# A minibinder for an HxlR-family transcriptional regulator from Actinomycetes

Target sequence: MVPMEGVSQVGAERPQLAVRVLDQQCPRAVFDRVTNRWAVLIFDALSDGPRRFSELTAEVSGISEKMLAQNLRILVRAGLIERCVAPTVPPQVTYSLTTLGSDLTATLHLLVDWVDDHIEPMAQARDRYDAAAS

Starting binder: PSVIDVIDDIIAIFEGVSSPEEFQAARQKHKEDIGDLFEYAEEIAEKNAERLEDLMEAGKNDKEALIELLRLMKEVLESQ

All structures and binding effects described here are computed predictions, not measurements.

## The target's strands and proline loop

The first candidate changes two residues in binder helix 2, Asp33 to Asn and Glu39 to Gln, and the model estimates that this boosts binding. Both keep their contacts. Asn33 rests on the target's Pro90, while Gln39 lies against target Phe53, Val93 and Tyr95 and hydrogen-bonds to Tyr95 and Arg83. Neutral amides may be cheaper than carboxylates to bury on these largely nonpolar surfaces, though neither mutation can be credited alone. This candidate becomes the parent.

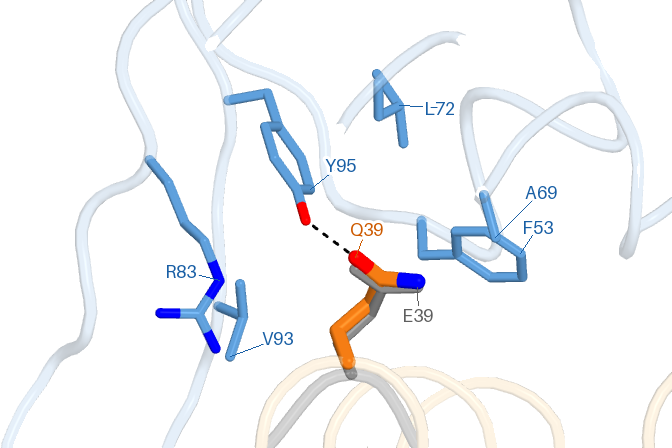
Glu39 (gray) to Gln (orange), with target residues including Phe53, Arg83, Val93 and Tyr95 in blue. Here and below, any dashes link polar atoms that lie close in one sampled model; some don't hold up in repeat predictions, and the text doesn't count them.

Relative to that parent, Val3 to Trp in helix 1 makes a far poorer predicted binder. Valine sits against Pro91 in the target's loop, whereas with tryptophan the model cannot place the binder reliably. The indole may be too bulky here.

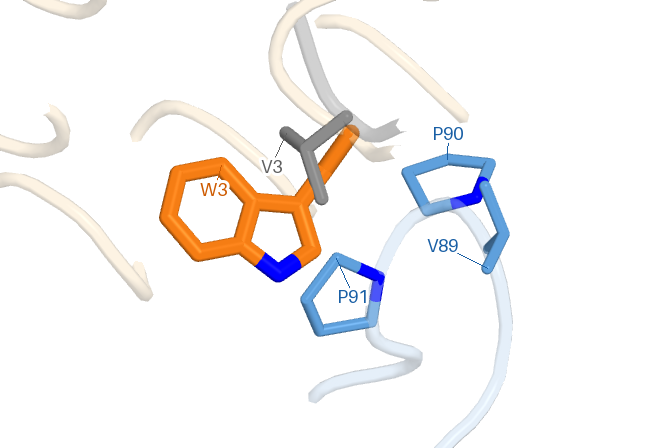
Val3 to Trp beside target Val89, Pro90 and Pro91.

## Binder helix 3 and the proline loop

The Glu53 to Ser variant, altered in helix 3, loses much of its predicted affinity. The glutamate lies on target Ala69, hydrogen-bonds to Gln70 and forms a salt bridge with Arg73. Serine has neither that reach nor that charge, which may explain why no convincing complex emerges.

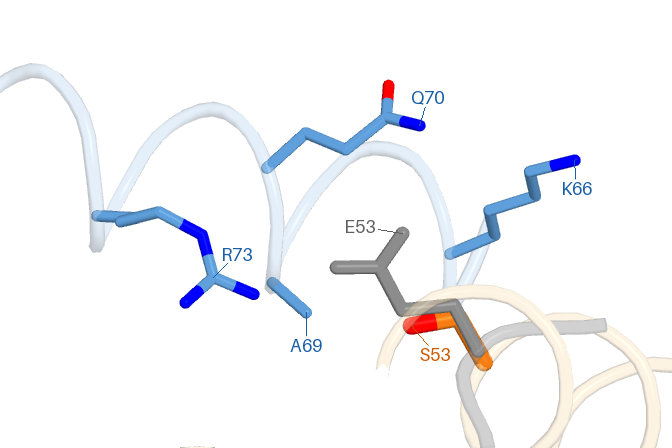
Glu53 to Ser near target Lys66, Ala69, Gln70 and Arg73.

The model estimates that Val3 to Thr improves binding. Threonine is branched like valine and about the same size, and it contacts target Pro90 as well as Pro91. A compact, slightly more polar residue seems to suit this loop, and Thr3 joins the parent.

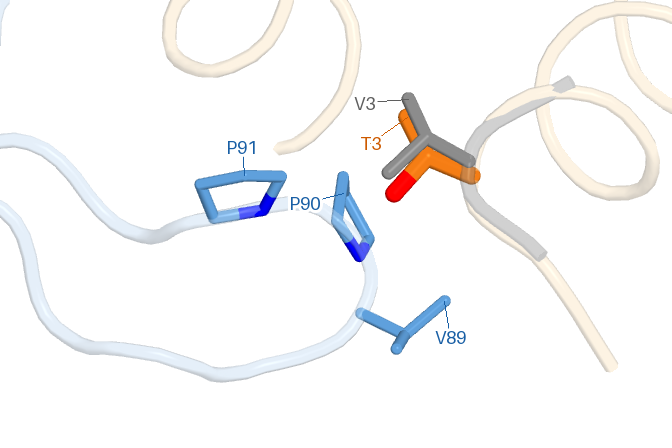
Val3 to Thr against target Val89, Pro90 and Pro91.

Compared with this new parent, Tyr40 to Ala in helix 2 gives a much weaker binder in the prediction. The tyrosine ring covers target Val85 and Pro91, while alanine only grazes Arg83, Pro91 and Val93. The likely cost is lost nonpolar packing.

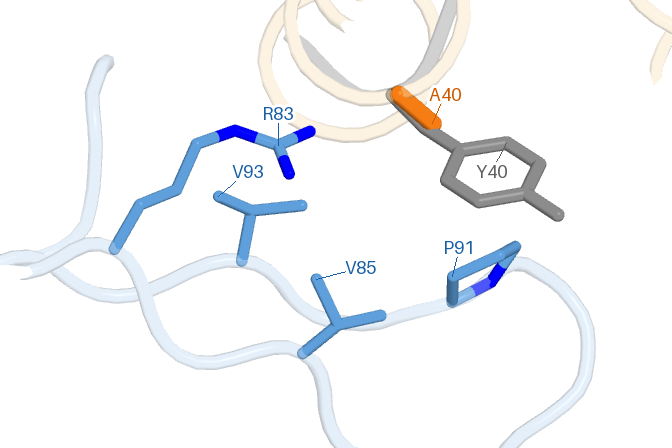
Tyr40 to Ala among target Arg83, Val85, Pro91 and Val93.

Made again on the Thr3 parent, the Glu53 to Ser variant loses predicted affinity. Serine now touches target Lys66, but the glutamate's contacts with Ala69, Gln70 and Arg73 are gone, as is the hydrogen bond from binder Asp36 to the target's Val93 backbone. Both backgrounds point toward a long acidic side chain here.

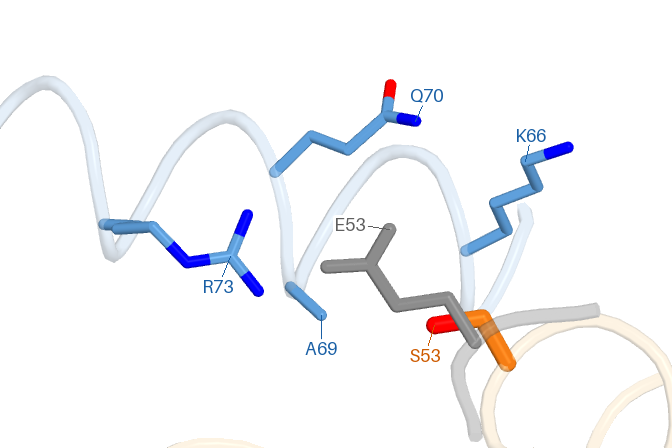
Glu53 to Ser, facing target Lys66, Ala69, Gln70 and Arg73.

For Asn48 to Lys in helix 3, the model estimates a sharp fall in binding. Neither side chain makes lasting contact with the target, and binder Glu57 even gains a hydrogen bond to the backbone of target Lys66. The contacts do not explain this result.

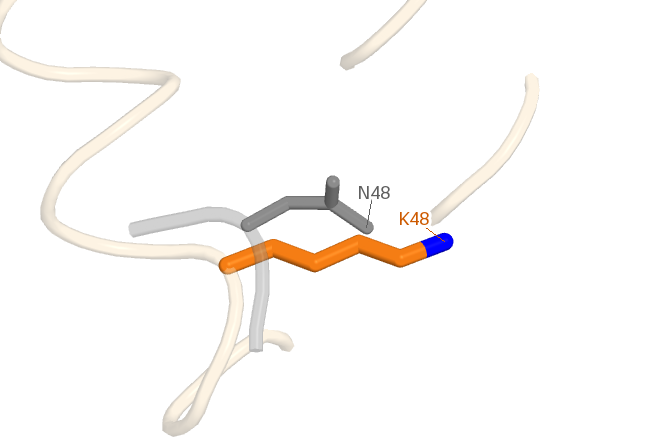
Asn48 to Lys, with no target residue near enough to show.

## Around the target's Pro90 and Arg83

Together, Ser2 to Val and Tyr40 to Phe make the binder far poorer than the parent, by prediction. Ser2, in the opening loop, only brushes target Val89, and Tyr40 covers Val85 and Pro91. The variant has no dependable docked position. Phenylalanine keeps the ring and drops the hydroxyl, but we cannot tell which mutation does the damage.

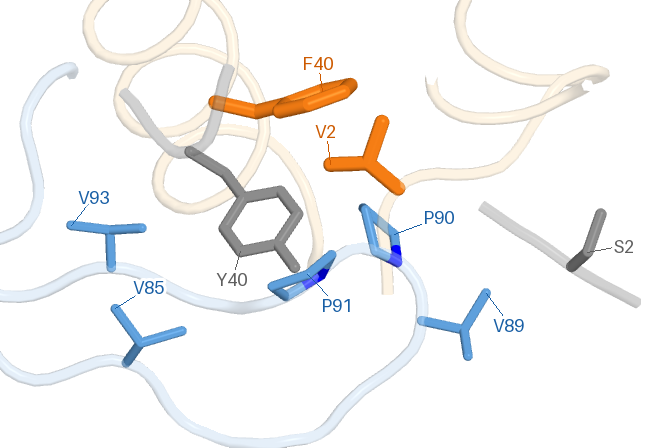
Tyr40 to Phe and Ser2 to Val, laid onto the parent's pose near target Val85, Val89, Pro90, Pro91 and Val93.

The Leu37 to Ile variant in helix 2 has lower predicted affinity. Either isomer packs against target Pro90, but with isoleucine binder Asp36 loses its hydrogen bond to target Val93. Branching closer to the backbone may shift how the helix sits.

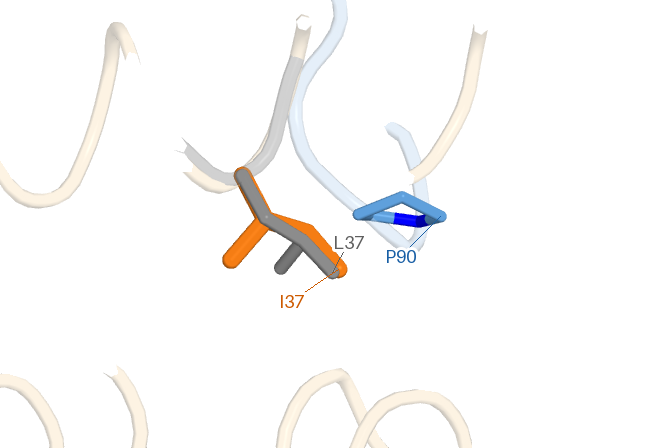
Leu37 to Ile against target Pro90.

The model estimates that Glu43 to Ser, also in helix 2, strengthens binding greatly. Serine still touches target Arg83 but gives up the glutamate's salt bridge. In helix 3, Ala49 and Glu57 settle against target Arg73 and Lys66 respectively, while hydrogen bonds from Glu53 to target Gln70 and from Glu57 to the target's Glu65 backbone disappear. Perhaps the smaller residue lets the binder seat better, which would outweigh the ion pair. Ser43 is carried into the parent.

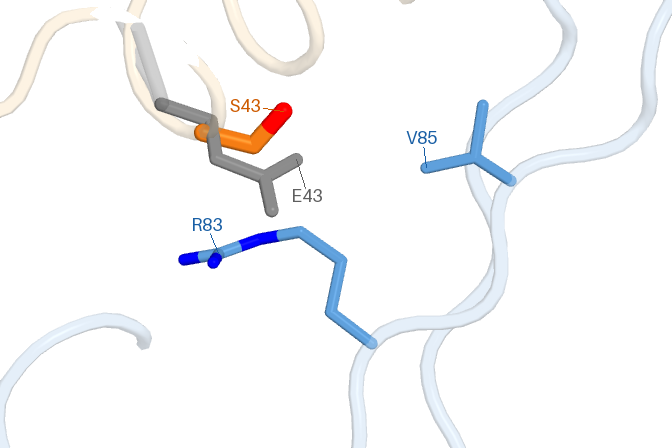
Glu43 to Ser beside target Arg83 and Val85.

## The target's helices and loop

Relative to the Ser43 parent, Met56 to Thr in helix 3 yields a poorer predicted binder. Threonine keeps methionine's contact with target Glu65 and adds a hydrogen bond to it, and binder Glu57 and Lys60 gain contacts with target Ser64 or Glu65. These gains do not account for the decline, though threonine's weaker preference for helices could contribute.

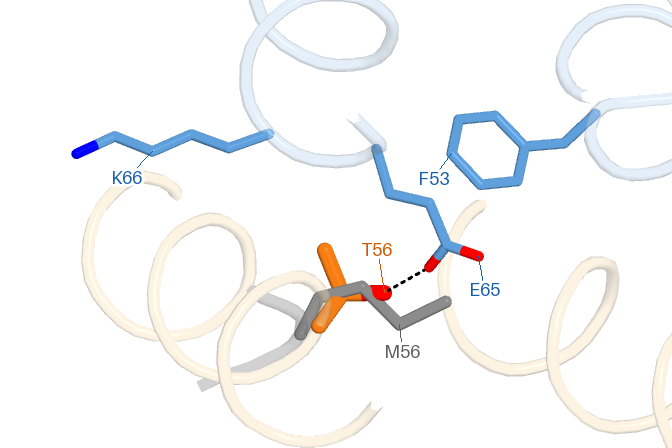
Met56 to Thr near target Phe53, Glu65 and Lys66.

The variant combining Thr3 to Tyr with Asn33 to Met suffers a large drop in predicted affinity. Met33 stays on target Pro90, while Tyr3 spreads along the loop from Thr88 to Pro91 and hydrogen-bonds to the Thr88 backbone. Other contacts form, but binder Val6, Glu32 and Phe38 lose their packing against target Pro90, Arg52 and Phe53, respectively. A large ring may displace the binder, consistent with the tryptophan result, although the methionine could also be responsible.

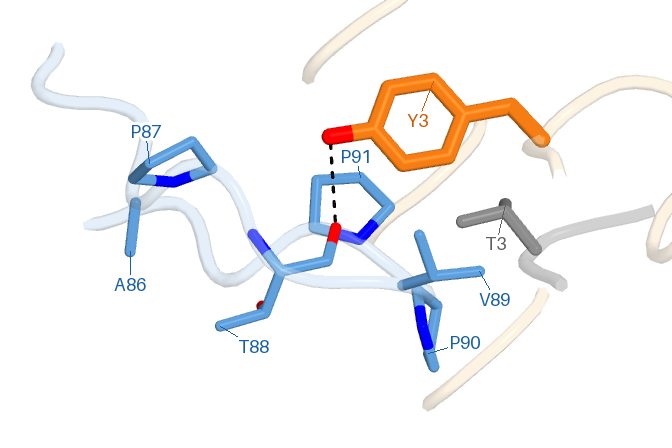
Thr3 to Tyr along the target's loop from Ala86 to Pro91.

By the model's estimate, Leu37 to Gly with Glu42 to Gln, both in helix 2, severely diminishes binding. Glycine leaves target Pro90 almost uncovered, and glutamine only skims Ala69 and Arg73, replacing a salt bridge to that arginine. Binder Asp36 and Ser43 also let go of target Val93 and Arg83. Lost packing, lost charge and a more flexible helix are all plausible causes.

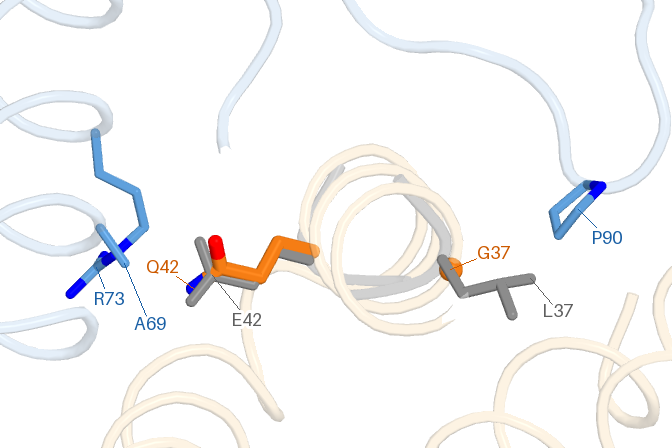
Glu42 to Gln and Leu37 to Gly, with target Ala69, Arg73 and Pro90.

Next to the parent, Gln39 to Asn with Glu57 to Arg is predicted to be a much poorer binder. The model finds no trustworthy arrangement of the complex. Asparagine may be too short to reach target Phe53, Val93 and Tyr95 as glutamine does, and arginine puts a positive charge where glutamate lay against target Lys66. Either could be enough.

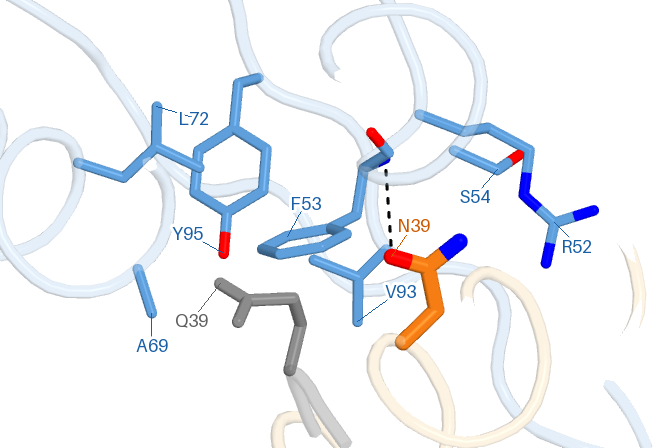
Gln39 to Asn near target residues including Phe53, Val93 and Tyr95.

## The target's Arg52 and Lys66

The variant with Glu32 to Tyr in helix 2 and Glu46 to Trp in helix 3 roughly keeps its predicted affinity. Tyr32 trades a salt bridge with target Arg52 for packing across Arg52, Ser54 and Glu55. Trp46 loses the bridge to target Arg73 and finds no stable partner, while binder Lys31 and Glu53 gain hydrogen bonds to target Ser54 and Gln70. Gains and losses may cancel, and the parent stays.

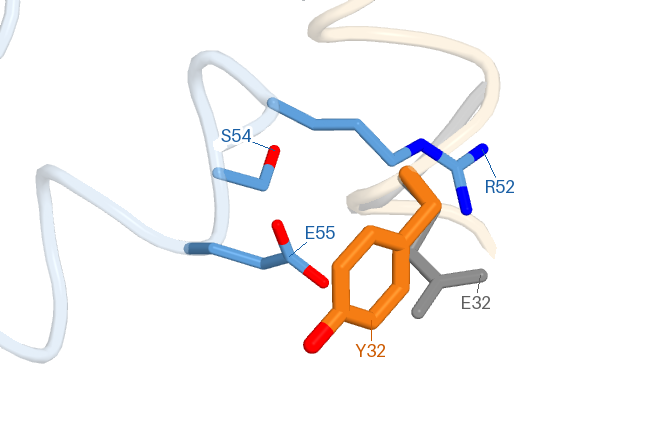
Glu32 to Tyr beside target Arg52, Ser54 and Glu55.

The model estimates that Asp54 to Trp in helix 3 greatly reduces binding. Aspartate pairs with target Lys66, whereas tryptophan makes no persistent contact. Binder Glu57 regains its hydrogen bond to target Glu65, but Asp36 and Ala49 lose hold of target Val93 and Arg73. This site appears to need charge more than bulk.

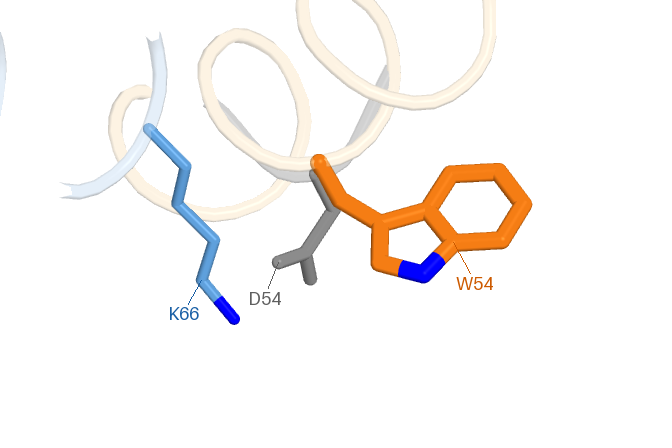
Asp54 to Trp near target Lys66.

## What this target wants

The best design overall carries Val3 to Thr, Asp33 to Asn, Glu39 to Gln and Glu43 to Ser. It has a confidently modelled interface and is predicted to bind far better than the starting binder.

Final binder: PSTIDVIDDIIAIFEGVSSPEEFQAARQKHKENIGDLFQYAESIAEKNAERLEDLMEAGKNDKEALIELLRLMKEVLESQ

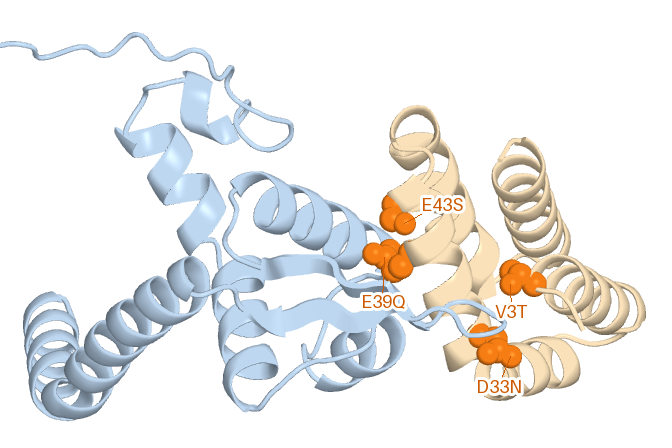
The final complex, with the target in pale blue, the binder in pale orange and the mutated side chains as orange spheres.

Around the target's Pro90 and Pro91, the predictions favor a compact threonine at binder position 3, leucine at 37 and tyrosine at 40, which also covers Val85. They favor a small serine at 43 against target Arg83, and, as a pair, neutral Asn33 and Gln39, the latter reaching target Phe53, Val93 and Tyr95. The better designs also retain Asp36, with its hydrogen bond to the target's Val93 backbone.

Along the target's helix bearing Lys66 and Arg73, the predictions favor acidic partners, most clearly binder Glu53 and Asp54, with less direct support for Glu42 and Glu57. Methionine is preferred to threonine at 56. They argue against large aromatics at 3 or 54, against trimming 40 or 53, and against isoleucine at 37 or lysine at 48. They give no reason to add contacts for their own sake, since the largest predicted gain comes with the loss of a salt bridge.